# Mutating a minibinder against a Burkholderiales restriction system protein

The target is a restriction system protein from Burkholderiales.

Target sequence: MTKPLSKSHLLASKVMYAAMSILRDGGKTMKAADILEAIPAHVPLDAWALEEIESNGSPRWRMYVQFFSVDAVKSGYLLKSKGVWSLTLTGEEALALGANGFFSKAREGYRIWKKEQINTSKSSGKEKSDDGNVVQEPPEEQFERLRKDVNSTLVAEILERIKTNSWQFFERLVVELLLAMGYGGTGGQGLALQQGSDGGVDGFIHQDKLGLDIIYLQAKRWTNQTVGRPDIQQFVGALAGRQANRGVFITTSKFSQEAREYVKALQVRVILMDGERLAQLMIEHGVGVSIWKSYELKRIDSDFFSEE

Starting binder: MTAREEVFEVLDENNVFDEAENAEDEDDILFTVYDYFMAKFEDDEDDGYFDEYIDVALDFYDELLFEFEFFNER

Modelled complex:
């Protein structure tokens, strides 16, 4: 009476069960990388399971472990923290069901969790309910909201000042921001940037963690003009003539929906950074801003009050 | 409509790309992609369509992860 599992679910059940069994046998806490390395020795992997996923070169089975681990997490079988996986007591007990049984229970647990989330959300855009009827916003959330409001005003001011300054100022700004974000090394040695057409910035960021990771970058200071699909197509064409693996397009303005959709259809990975995001990063990294006031929230020092 | 266009539409309609910009870690991105993908496609799991759609969802996850890592250098 049962419909056979699809190829994906059959693979997922095998590799998830292997992963959880490896985790159990490894003391119930292991780095995810070590679990993944051990799986091929525990389950036969056919040619389809070994096929590389198009965009990242990882074999299908490896990505399936990551993808379907969500069922185990939402079912309470698996905990994840900073690349470390921990098997819970209920997850260990569920392994007694075998590969198909474990997978089915994890899928059921996810569906139960999802139904609870849908009811909580009520399909509205405003889903800040915390379980109660009318819930006052906690003080910590009020602080965060007010901080965001202040920063939104600052974002607008930053963008206006960028637009009224010279092209040379914009070039220095982009360099300073990239350095503050951790790109280009201590002296900017990994940045090869130059003045582009229309007073923008063109160039490369060398992410040399993989030896040849090169990001092609353009930054355009546009006052109120939306960046459209043709502008991004030109950027992608320029990328094709370079040895860059990825692209970043920065504007002080906004991207059209057509530009955003075009980027997502590409096989080349392109990041779009609009003016709002640019200004937010400047605030976050202290570029063009300085500390006006600092407010600290404190909590009990549990160690101070512990007698042990 | 291609599988990529269908998965893109689901993720875009649910603001997944915007939410990914505000993610606190990589697992938040994974969970968000998984949740909306399964909300739309789990009942269409009958065979080849589902297999293709999972591969596409993983491509989008990897794209979002690259974007996350770029903005959140560690």
């Amino acid at each position: 009476m049962t419909k056979p599992l699809s190829k994906s679910h059959l693979l997922a059940s095998k590799v998830m069960y292997a992963a959880m069994s490896i985790l159990r046998d490894g003391g119930k806490t292991m780095k995810a990388a070590d679990i993944l390395e051990a799986i091929p020795a525990h389950v036969p992997l056919d040619a389809w399971a070994l096929e590389e996923i198009e965009s990242n070169g990882s074999p299908r089975w490896r990505m399936y472990v990551q993808f379907f681990s969500v069922d185990a997490v939402k079912s309470g079988y698996l905990l994840k923290s900073k690349g470390v996986w921990s098997l819970t007591l209920t997850g260990e007990e569920a392994l007694a069901l075998g590969a198909n049984g474990f997978f089915s229970k994890a899928r059921e647990g996810y569906r139960i969790w999802k139904k609870e989330q849908i009811n909580t959300s009520k399909s509205s855009g405003k889903e800040k309910s915390d379980d109660g009827n009318v819930v006052q916003e906690p003080p910590e959330e009020q602080f965060e909201r007010l901080r965001k409001d202040v920063n939104s005003t600052l974002v607008a001011e930053i963008l206006e000042r960028i637009k009224t300054n010279s092209w040379q100022f914009f070039e220095r700004l982009v360099v300073e921001l990239l350095l503050a974000m951790g790109y280009g090394g201590t002296g900017g040695q990994g940045l090869a940037l130059q003045q582009g057409s229309d007073g923008g910035v063109d160039g490369f960021i060398h992410q040399d963690k993989l030896g040849l990771d090169i990001i092609y970058l353009q930054a355009k200071r546009w006052t109120n003009q939306t960046v459209g699909r043709p502008d991004i197509q030109q950027f992608v064409g320029a990328l094709a003539g370079r040895q860059a693996n990825r692209g970043v397009f920065i504007t002080t303005s906004k991207f059209s929906q057509e530009a955003r959709e075009y980027v997502k259809a590409l096989q080349v990975r392109v990041i779009l950074m609009d003016g709002e995001r640019l200004a937010q990063l400047m605030i976050e990294h202290g570029v063009g801003v300085s500390i006006w006031k600092s407010y600290e929230l404190k909590r009990i020092d549990s160690d101070f009050f512990s007698e042990e | 409509m291609t599988a990529r266009e269908e998965v893109f539409e689901v993720l875009d309609e649910n603001n997944v790309f915007d939410e990914a910009e505000n993610a606190e870690d990589e697992d938040d991105i994974l969970f968000t992609v998984y949740d909306y993908f399964m909300a739309k496609f789990e009942d269409d799991e009958d065979d080849g369509y589902f297999d293709e759609y999972i591969d596409v969802a993983l491509d989008f996850y990897d794209e979002l992860l690259f974007e996350f890592e770029f903005f959140n250098e560690r």

All structures and binding changes here are computational predictions, and none has been checked by experiment.

## Round 1: D35M, D62Y, F66Q, F71T

The calculation strongly disfavors these binder mutations relative to the starting design, which remains the incumbent. On binder helix 4, F66 lies against target R246, R269 and I271, while F71 covers target I271, M273, R277 and L281. Their replacements do much less: Q66 only grazes R269, and T71 trades the packing for a hydrogen bond to R277.

D62Y also removes a salt bridge to target R269, and D35M a hydrogen bond to target Y110. Uncovering a hydrophobic patch is a plausible cost, but the four effects cannot be separated.

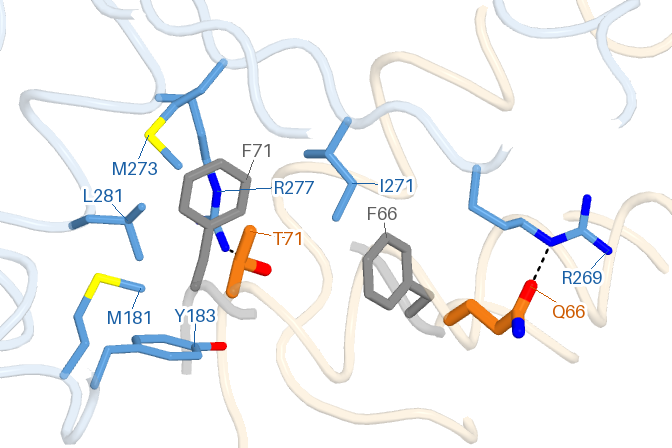
F71T and F66Q, with old side chains in gray, new ones in orange, and target residues including R269, I271, M273 and R277 in blue. These views use one predicted model apiece and draw its polar contacts as dashes; the text counts only contacts that most of the models share.

## Round 2: M38D, D51Y

This pair is also heavily disfavored. In binder helix 3, M38 rests on target F68 and R107. Aspartate there forms salt bridges to target R107 and K114, but binder E42 loses its own to target R107 and R111, so the added charge may simply compete with an existing one.

On helix 4, D51Y exchanges hydrogen bonds to target S8 for bulky packing against target S8, H9, F68 and F103. New contacts can come at the expense of old ones.

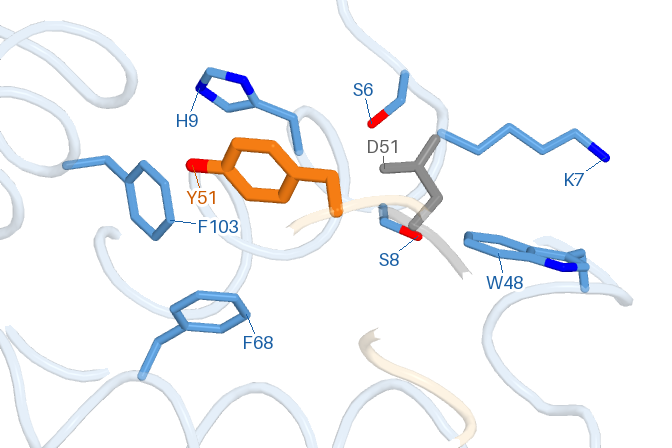
D51Y beside target S8, H9, W48, F68 and F103.

## Round 3: D46G, E63Q

The calculation favors these mutations, and both pass into the new incumbent. Binder E63, on helix 4, only skims target K264, L266 and R269, whereas the neutral, similarly sized glutamine settles against R269. In the preceding loop, D46G gives up contact with target K3 and just brushes target S6.

Glutamine may fit better, or glycine may relax the loop, but neither is tested alone.

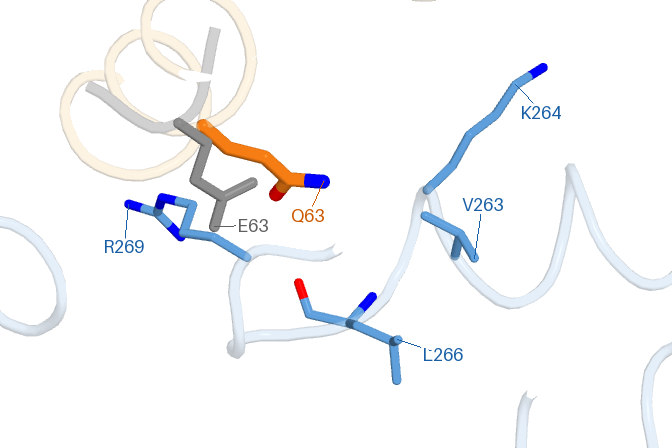
E63Q with target V263, K264, L266 and R269.

## Round 4: D27Q, F31H, I54R, F71Q

These four are strongly disfavored and are dropped. No reliable bound arrangement emerges, so only the old contacts offer clues. Binder I54 sits against target Y64, F67 and F68, an aromatic cluster that probably accommodates a long, charged arginine poorly.

The binder also gives up the F31 side chain that lies on target V70, K74 and W113, the F71 ring, and the D27 charge that pairs with target K80.

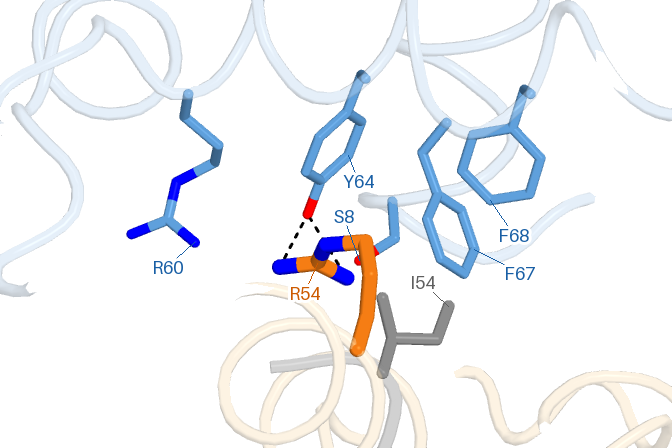
I54R with target S8, R60, Y64, F67 and F68.

## Round 5: D62L, F71L

The calculation is indifferent to this pair, so the incumbent stays. Binder L62 loses the salt bridge to target R269 but makes nonpolar contact with target I53, M63 and R269. Binder L71 keeps target R277 and L281 while letting go of I271 and M273.

Leucine may be an adequate hydrophobic substitute at 71, or a gain at one site may hide a loss at the other.

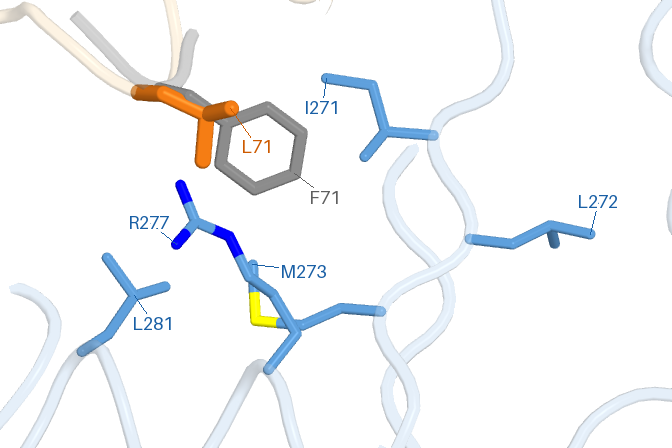
F71L near target I271, M273, R277 and L281.

## Round 6: K40N, D47T, E67T, N72Y

This set is neither favored nor disfavored, and it is not kept. Binder positions 40 and 47 make no lasting target contact before or after. On helix 4, E67T loosens contact with target I271, while N72Y adds a hydrogen bond to target R277. Elsewhere, binder E45 loses its hydrogen bond to target H9, so gains and losses may cancel.

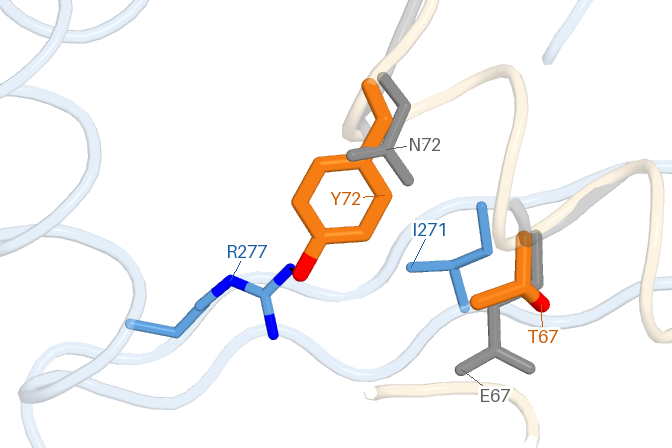
E67T and N72Y with target I271 and R277.

## Round 7: E42D, D62A

The result is about level with the incumbent, which holds its place. Although shorter, binder loop residue D42 still pairs with target R107 and R111, suggesting that charge matters more than reach here. Binder A62 keeps contact with target N56 but cannot form the salt bridge to target R269. As in round 5, that bridge looks dispensable.

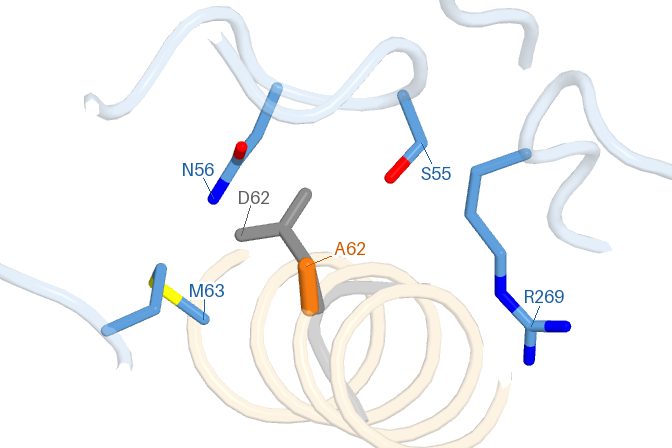
D62A among target S55, N56, M63 and R269.

## Round 8: I54V, E73D

Again the calculation has no real preference, and neither mutation carries forward. Valine is one carbon smaller than isoleucine, yet binder V54 still reaches target Y64, F67 and F68. The cluster apparently accepts a modest trim that preserves hydrophobic character. Binder residue 73 remains at the fringe, near target Y183.

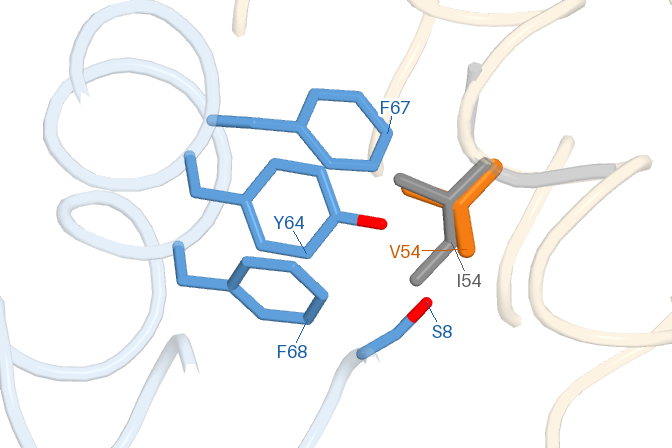
I54V with target S8, Y64, F67 and F68.

## Round 9: F31Y, V56A, D62L, E67T

This combination is favored by the calculation and becomes the incumbent. On binder helix 3, Y31 keeps a ring against target V70 and K74 but loses target W113. On helix 4, L62 replaces the salt bridge with hydrophobic contact to target M63, T67 retains contact with target I271, and position 56 stays off the interface.

Elsewhere, binder R4 gains a hydrogen bond to the backbone of target A265. The contacts single out no cause, and D62L and E67T have each appeared in a neutral round, so the credit belongs to the set.

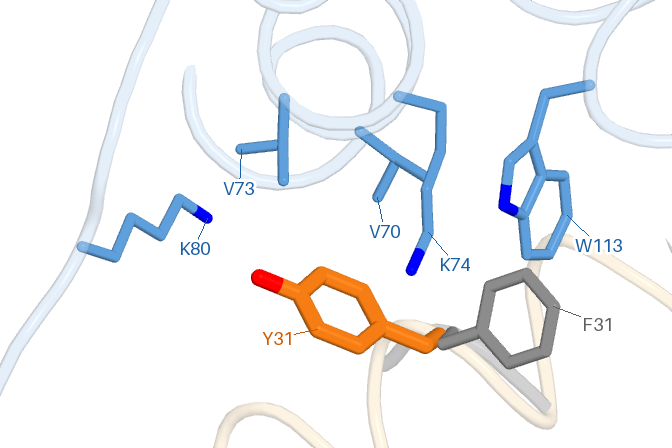
F31Y alongside target V70, V73, K74, K80 and W113.

## Round 10: R4E, M38L, A39S, F60M

The calculation disfavors this set by a wide margin. Binder R4, on helix 1, hydrogen bonds to the backbone of target A265 and L266 and leans on Q267. Glutamate is shorter, lacks arginine's donor groups, and finds no steady partner. Binder L38 keeps target Y110 but loses target R107.

Position 39 stays out of contact and position 60 stays marginal. R4E and M38L are therefore the likelier causes, although effects within the binder remain possible.

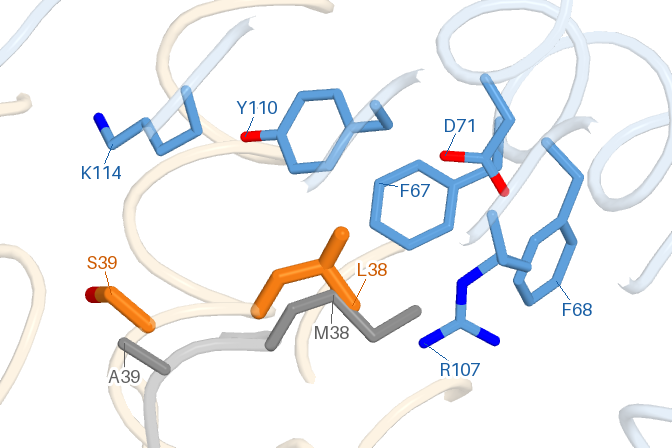
M38L and A39S with target F67, F68, D71, R107, Y110 and K114.

## Round 11: D27V, Y34S, G46Y, I54T

These mutations are sharply disfavored, leaving the incumbent in place. The complex cannot be modelled with confidence, so the new contacts are unknown.

In the incumbent, binder Y34 nestles among target F67, F68, V70 and Y110 and hydrogen bonds to target D71 and R107. Serine is too short to span that site, and I54T puts a hydroxyl beside the same target phenylalanines. Both seem more consequential than the changes at binder 27 and 46, which hardly reach the target.

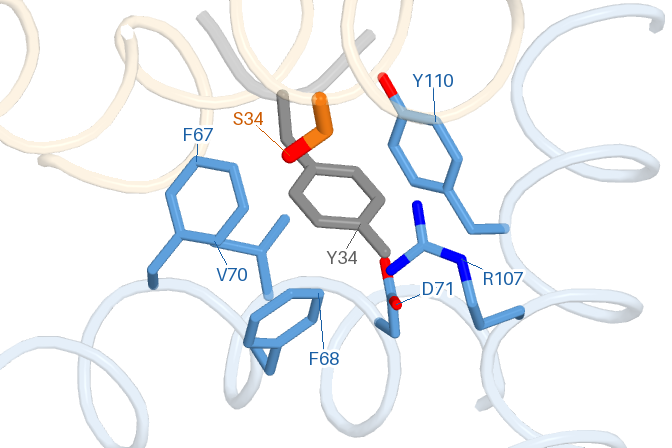
Y34S with target F67, F68, V70, D71, R107 and Y110.

## Round 12: E19A, F68Y

The calculation rates this pair about even with the incumbent, and it is not adopted. Neither binder position, 19 on helix 2 or 68 on helix 4, engages the target steadily with either side chain, which fits the lack of change.

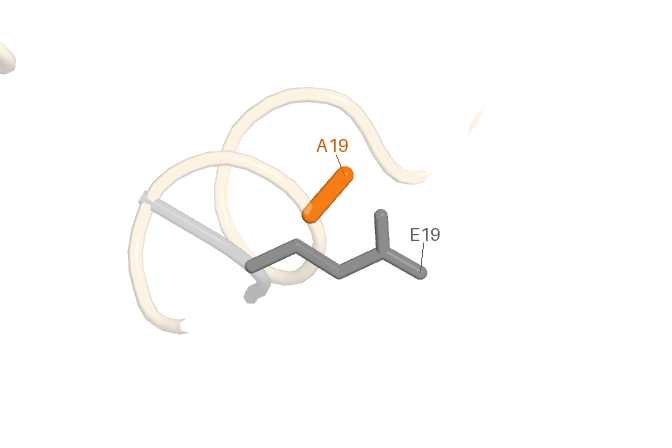
E19A on the binder, with no target residue close enough to draw.

## Round 13: Y34I, D59G

This pair is strongly disfavored. Binder I34 still touches target F67, V70 and Y110, but loses target F68 and the hydrogen bonds to D71 and R107. Binder M38 and E42 also lose hold of target R107. Together with round 11, this suggests that the site prefers tyrosine's ring and hydroxyl over a small polar or aliphatic side chain.

D59G could contribute too, since it removes a salt bridge to target R269 and puts a flexible glycine inside helix 4.

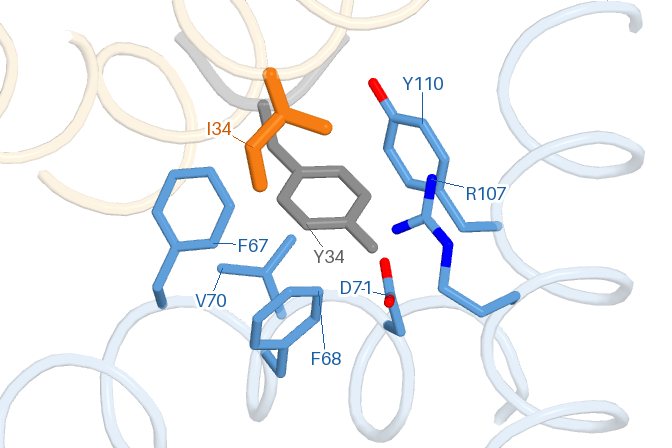
Y34I amid target F67, F68, V70, D71, R107 and Y110.

## Round 14: E13D, Y49E

The outcome is essentially neutral, and the incumbent stands. Binder positions 13 on helix 1 and 49 on helix 4 have no persistent target contact in either version, which probably explains why even exchanging a ring for a charge matters little.

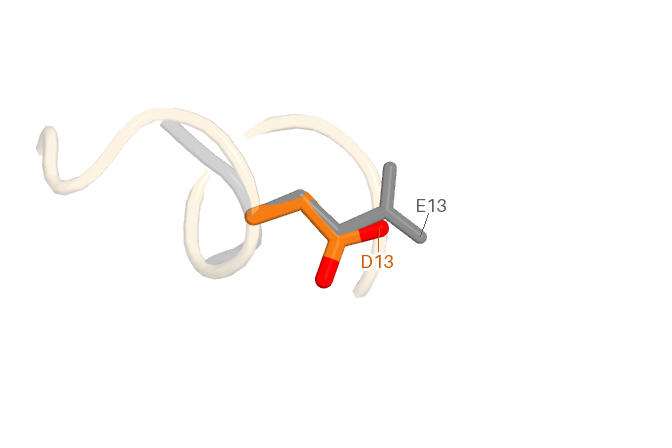
E13D on the binder, with no target residue within drawing range.

## The resulting design and what the target wants

The best design is the one from round 9. It carries D46G and E63Q plus F31Y, V56A, D62L and E67T, and is predicted to bind better than the start.

Final binder: MTAREEVFEVLDENNVFDEAENAEDEDDILYTVYDYFMAKFEDDEGDGYFDEYIDAALDFYLQLLFTFEFFNER

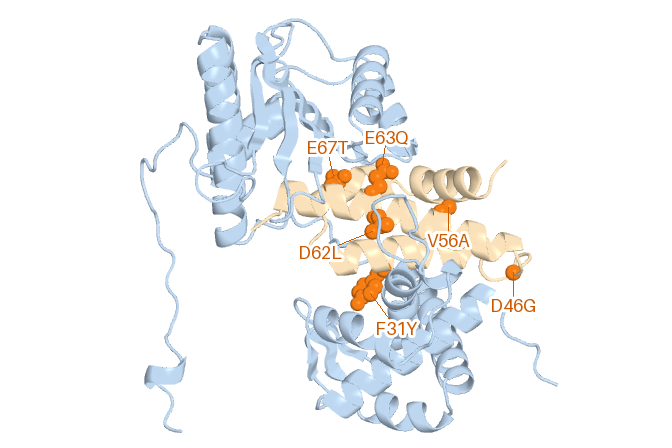
The final complex, with the target in pale blue, the binder in pale orange, and side chains that differ from the start as orange spheres.

The predictions favor covering two hydrophobic areas, though every round changes several residues and single-position preferences are inferred. Around target M63, Y64, F67, F68 and V70, they favor tyrosine at binder 34 and isoleucine or valine at 54, supported by L30, F37, L58 and an aromatic ring at 31. Around target I271 and M273, they favor large nonpolar side chains at binder 66, 70 and 71, with leucine apparently tolerated at 71.

At the edges, the favored design keeps binder M38 and an acid at 42 against target R107, and uses binder R4 and Q63 to hydrogen bond to the target backbone from V263 to L266. Binder 62 need not be acidic.

The calculations argue against shrinking Y34, placing polar or charged residues at binder 54, 66 or 71, reversing the charge at 4, and adding salt bridges that displace existing ones.